Client: The target is SoxA, an L-cysteine S-thiosulfotransferase subunit from Chlorobaculum tepidum: EVNYQALVDADVKAFQGFFRKEFPDVKLEDFGNGVYALDEDARKQWKEMEEFPPYELDVEAGKALFNKPFANGKSLASCFPNGGAVRGMYPYFDEKRKEVVTLEMAINECRVANGEKPYAWEKGDIARVSAYIASISRGQKVDVKVKSKAAYDAYMKGKKFFYAKRGQLNMSCSGCHMEYAGRHLRAEIISPALGHTTHFPVFRSKWGEIGTLHRRYAGCSNNIGAKPFAPQSEEYRDLEFFQTVMSNGLKYNGPASRK

The starting antibody Fv is: VH: QLQLQESGPGLVKPSETLSLTCTVSGGSISDEWYYWGWIRQPPGKGLEWIGRIYYEGHTYYNPSLKSRVTISVDTSKNQFSLKLSSVTAADTAVYYCARTPHSSTGFFDYWGQGTLVTVSS VL: SYVLTQPPSVSVAPGQTARITCGGNDIGSRIVHWYQQPPGQAPVVVVYIDNDRPSGIPERFSGSNSGNTATLTISRVEAGDEAVYYCQVWDSSSKHYVFGGGTKLTVL

What is the site like?

Consultant: It includes SoxA's charged stretch from Lys96 to Glu99, a helix and loop running from Met105 to Trp121, and the segment from Lys227 to Arg237. Numbering is sequential along each chain, and antibody residues are marked heavy-chain or light-chain. Every structure and effect on binding here comes from computation, not experiment.

Client: What happens with heavy-chain S103N in CDR-H3 plus light-chain D52Y in CDR-L2?

Consultant: Predicted binding is far weaker. The serine hydrogen-bonds to SoxA Glu99, and the aspartate forms a salt bridge with SoxA Lys96. The variant cannot be placed reliably, and neither swap can be blamed alone.

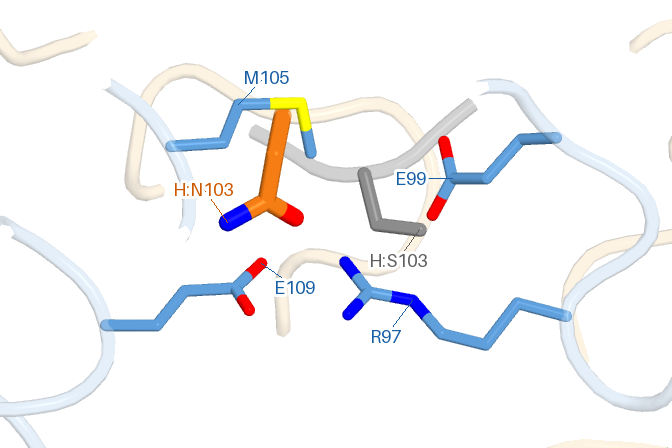
Heavy-chain S103N is shown with the old side chain gray, the new one orange, and SoxA Arg97, Glu99, Met105 and Glu109 blue. In every panel, a dashed line is a polar contact in that particular model; the discussion ignores those that don't recur across predictions.

Client: And heavy-chain E32I with S104Q, in CDR-H1 and CDR-H3?

Consultant: That gives a large predicted loss. The glutamate hydrogen-bonds to SoxA Trp121, while the serine bonds to SoxA Glu99 through backbone and side chain. Either swap might disturb this polar fit, but the new arrangement is uncertain.

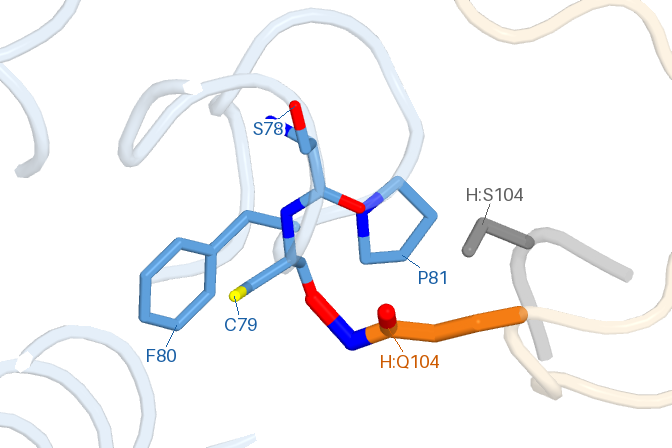
Heavy-chain S104Q appears with SoxA Ser78 to Pro81, the old binder overlaid on the new pose.

Client: What about heavy-chain S103T with light-chain I49Y in CDR-L2?

Consultant: Predicted binding is stronger, and this becomes the working design. Threonine rests against SoxA Glu99 in place of serine's hydrogen bond. Where isoleucine leaned on SoxA Lys96, tyrosine makes a backbone hydrogen bond and also lies against Arg97.

Elsewhere, heavy-chain Trp33 reaches SoxA Met105 and heavy-chain Tyr54 bonds to SoxA Trp121. Heavy-chain Glu32 loses its bond to that tryptophan's backbone, and heavy-chain Thr105 stops packing against SoxA Arg97. An aromatic ring suits arginine's flat end, but the credit cannot be divided between the swaps.

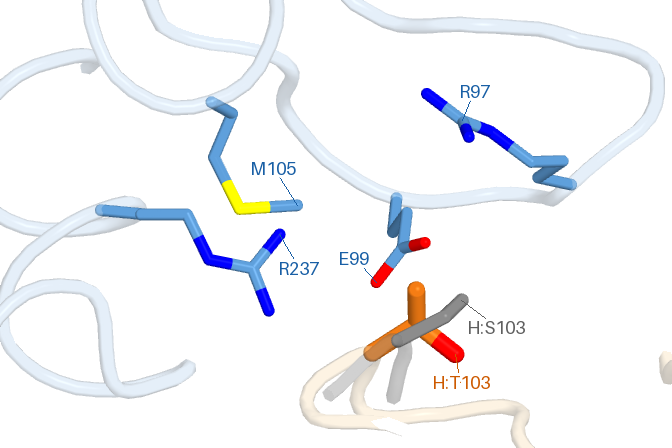
Heavy-chain S103T is drawn with SoxA Arg97, Glu99, Met105 and Arg237.

Client: How does heavy-chain T105W in CDR-H3 fare?

Consultant: Predicted binding is sharply reduced. Threonine hydrogen-bonds to the backbone of SoxA Arg97. Tryptophan may be too bulky there, though no dependable structure shows it.

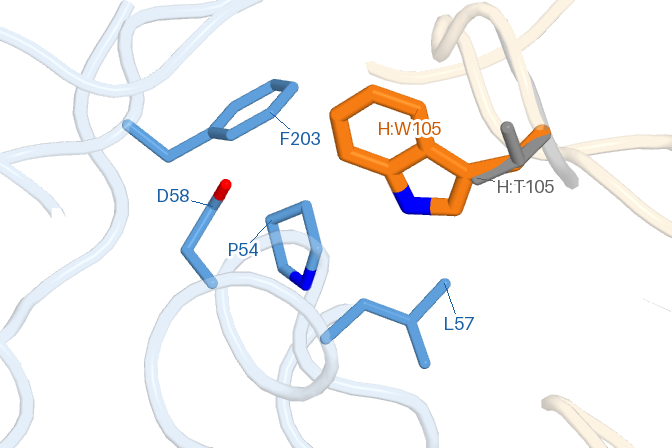
Heavy-chain T105W appears with SoxA Pro54, Leu57, Asp58 and Phe203, the old binder overlaid on the new pose.

Client: And light-chain S92L in CDR-L3?

Consultant: The predicted loss is large. Serine hydrogen-bonds to SoxA Lys157 and Glu234. Leucine's placement is unclear, but a larger, nonpolar side chain probably suits these charged neighbours poorly.

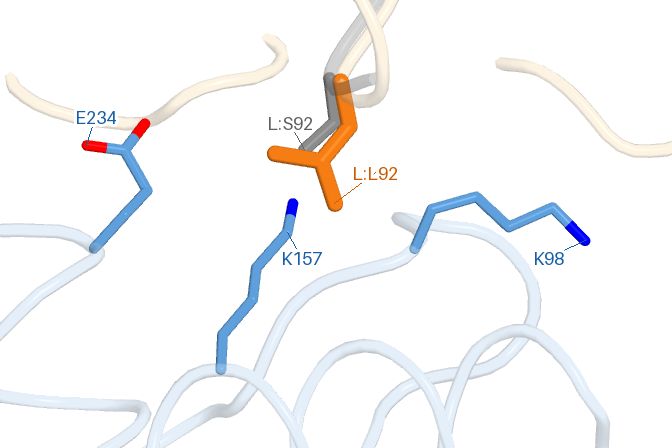
Light-chain S92L appears with SoxA Lys98, Lys157 and Glu234, the old binder overlaid on the new pose.

Client: What does light-chain D52G do?

Consultant: It makes predicted binding much weaker, with no trustworthy placement. Glycine cannot supply the salt bridge to SoxA Lys96. The earlier variant with tyrosine here also lacks that charge, consistent with the acid mattering.

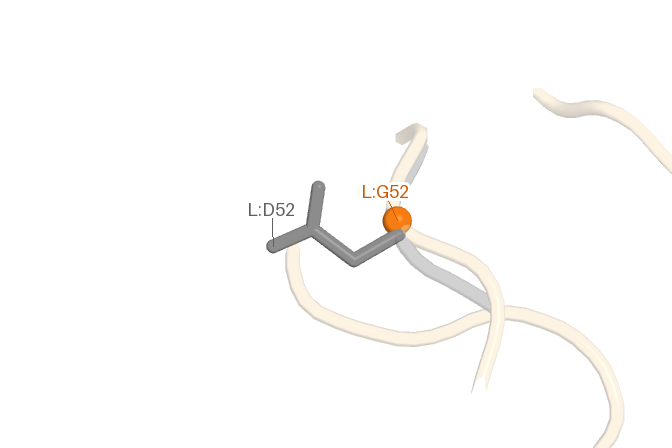
Light-chain D52G is shown with the old binder overlaid on the new pose.

Client: What about heavy-chain W33M in CDR-H1?

Consultant: Predicted binding is greatly reduced. Tryptophan spreads across SoxA Met105, Asn108, Glu109, Val112 and Trp121. Methionine's contacts are uncertain, but a slim, flexible chain probably cannot cover the same surface.

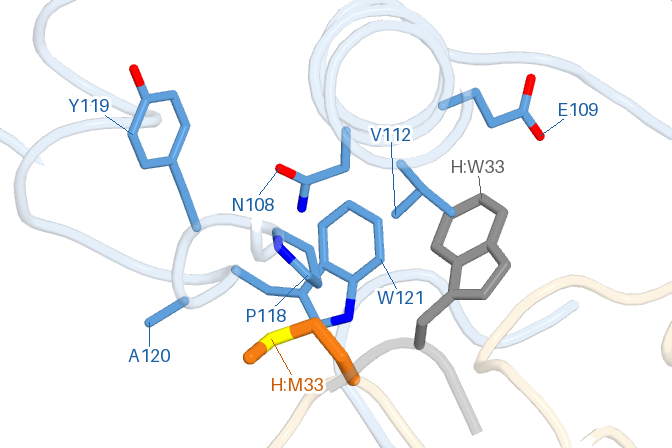
Heavy-chain W33M is drawn with SoxA Asn108, Glu109, Val112 and Pro118 to Trp121.

Client: And heavy-chain Y54F in CDR-H2?

Consultant: That brings a predicted gain and joins the working design. The ring gives up its hydrogen bond to SoxA Trp121, stays against Ala230 and adds Pro231. Removing the hydroxyl may let it settle better on this nonpolar patch.

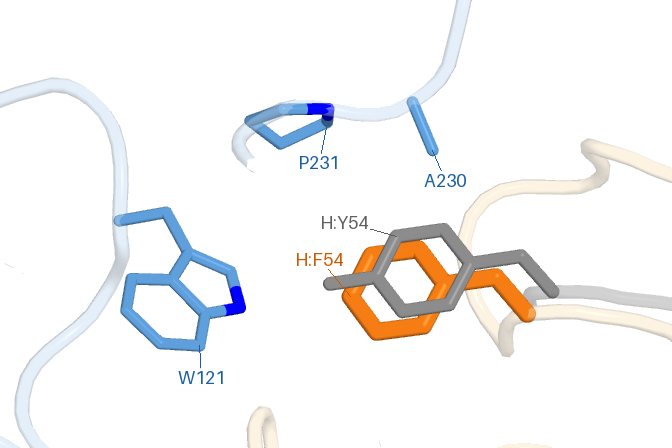
Heavy-chain Y54F is shown with SoxA Trp121, Ala230 and Pro231.

Client: How about light-chain I31D in CDR-L1?

Consultant: Predicted binding is far weaker. Isoleucine lies against SoxA Arg97 and Lys98. An acid would seem to suit those basic residues, yet no convincing complex emerges, and the contacts do not explain why.

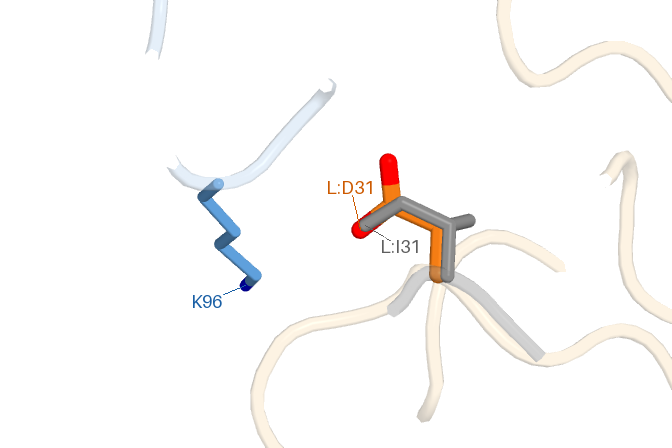
Light-chain I31D appears with SoxA Lys96, the old binder overlaid on the new pose.

Client: And light-chain I31T?

Consultant: Predicted binding is improved, so the working design takes it up. Threonine keeps the contact with SoxA Arg97 but drops Lys98, and light-chain Tyr49 loses its backbone bond to SoxA Lys96. Those losses do not account for the result. Perhaps a neutral side chain, branched like isoleucine but more polar, fits better than either isoleucine or aspartate.

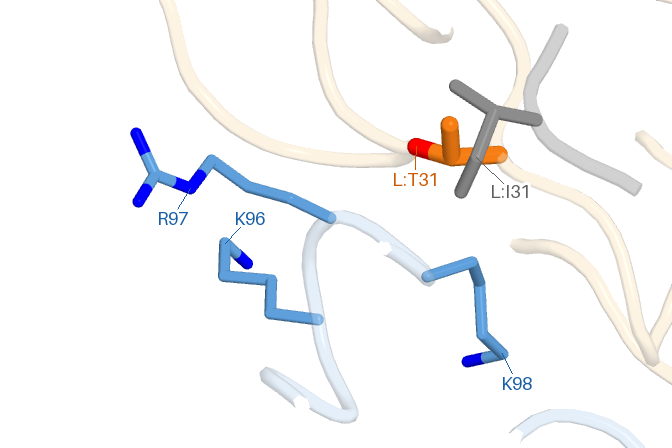
Light-chain I31T is drawn with SoxA Lys96, Arg97 and Lys98.

Client: What follows from heavy-chain H102N in CDR-H3?

Consultant: A large predicted loss. Histidine sits against SoxA Trp121 and Gln232 and hydrogen-bonds to the Pro231 backbone. Asparagine can also donate a hydrogen bond, so the missing ring may be the problem, although its position is unresolved.

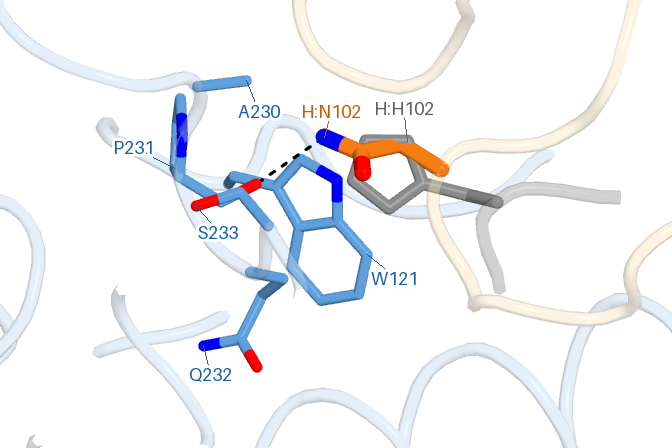
Heavy-chain H102N is shown with SoxA Trp121 and Ala230 to Ser233.

Client: What about heavy-chain G57W with H58Y, both in CDR-H2?

Consultant: Predicted binding is essentially unchanged, so neither is kept. Glycine only grazes SoxA Lys227, whereas tryptophan makes a backbone hydrogen bond to it. Tyrosine retains histidine's contacts with SoxA Phe229 and Ala230 and adds Pro231. Heavy-chain Glu32 and light-chain Tyr49 also regain their lost bonds. Extra contacts need not mean stronger predicted binding.

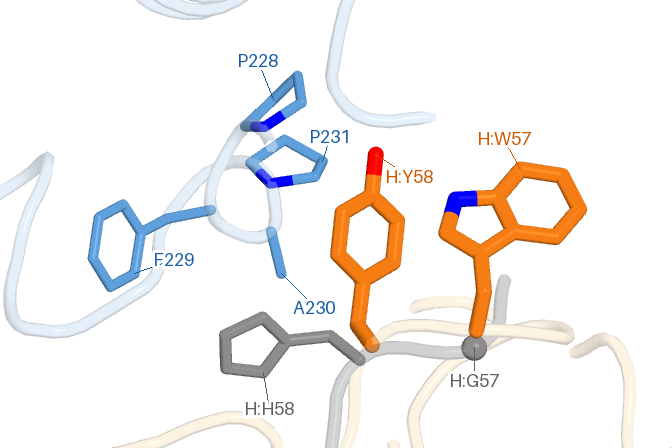
Heavy-chain G57W and H58Y are drawn with SoxA Pro228 to Pro231.

Client: And heavy-chain H102Y with light-chain N51D in CDR-L2?

Consultant: Predicted binding stays about level, and the working design stands. Tyrosine reproduces histidine's contacts, supporting the idea that a ring matters there. Aspartate turns asparagine's hydrogen bond with SoxA Lys96 into a salt bridge. Shifts elsewhere may offset each other: for example, heavy-chain Ser104 gains a bond to SoxA Arg237, while light-chain Ser92 loses its bond to SoxA Lys157.

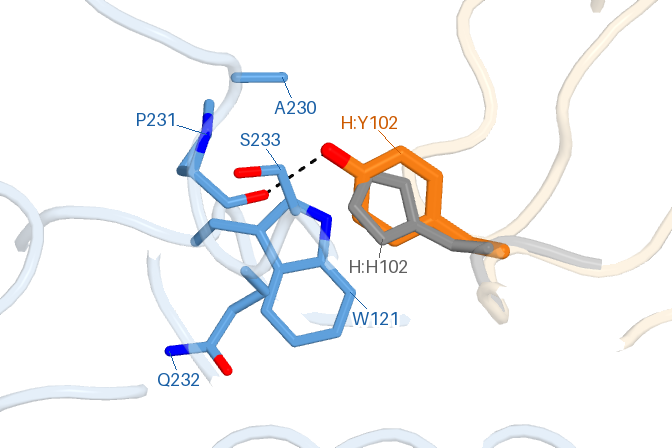
Heavy-chain H102Y is shown with SoxA Trp121 and Ala230 to Ser233.

Client: How does heavy-chain E32R fare?

Consultant: Predicted binding is much reduced. Arginine keeps the contact with SoxA Ala120 and the backbone bond to Trp121, but no longer rests against that tryptophan. Meanwhile, heavy-chain Ser104 bonds to SoxA Arg237 and light-chain Thr31 reaches SoxA Lys98. Losing glutamate's fit or charge may be responsible, which would also agree with the variant carrying isoleucine here.

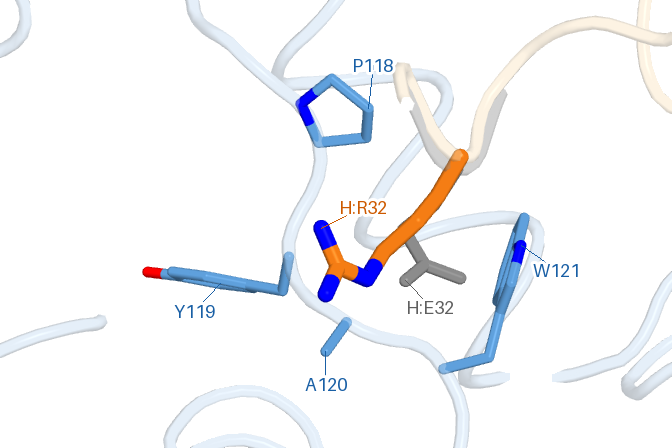
Heavy-chain E32R is drawn with SoxA Pro118 to Trp121.

Client: Which design is best overall?

Consultant: The one carrying heavy-chain Y54F and S103T with light-chain I31T and I49Y. Its interface is confidently modelled, and predicted binding is far stronger than at the start: VH: QLQLQESGPGLVKPSETLSLTCTVSGGSISDEWYYWGWIRQPPGKGLEWIGRIFYEGHTYYNPSLKSRVTISVDTSKNQFSLKLSSVTAADTAVYYCARTPHTSTGFFDYWGQGTLVTVSS VL: SYVLTQPPSVSVAPGQTARITCGGNDIGSRTVHWYQQPPGQAPVVVVYYDNDRPSGIPERFSGSNSGNTATLTISRVEAGDEAVYYCQVWDSSSKHYVFGGGTKLTVL

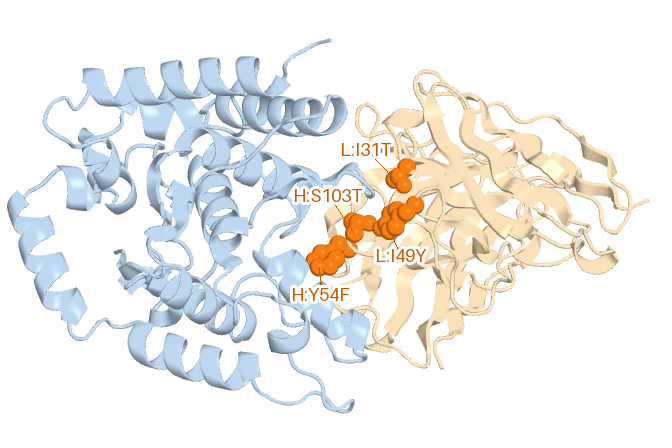
The whole complex shows SoxA in pale blue and the antibody in pale orange, with side chains that differ from the start as orange spheres.

Client: So what does this target want from a binder?

Consultant: The predictions favor rings around SoxA Trp121 and Pro231: broad heavy-chain Trp33, nonpolar heavy-chain Phe54, and histidine or possibly tyrosine at heavy-chain 102, with heavy-chain Glu32 alongside.

Along SoxA Lys96 to Glu99, they favor small hydroxyl-bearing side chains at heavy-chain 103 to 105 and light-chain 31, an acid at light-chain 52, and light-chain Tyr49, whose support comes jointly with heavy-chain Thr103. Light-chain 92, facing SoxA Lys157, is best kept small and polar.

They argue against removing the rings at heavy-chain 33 and 102, adding bulk at heavy-chain 105, giving up the acids at heavy-chain 32 and light-chain 52, or placing aspartate at light-chain 31 just because its neighbours are basic.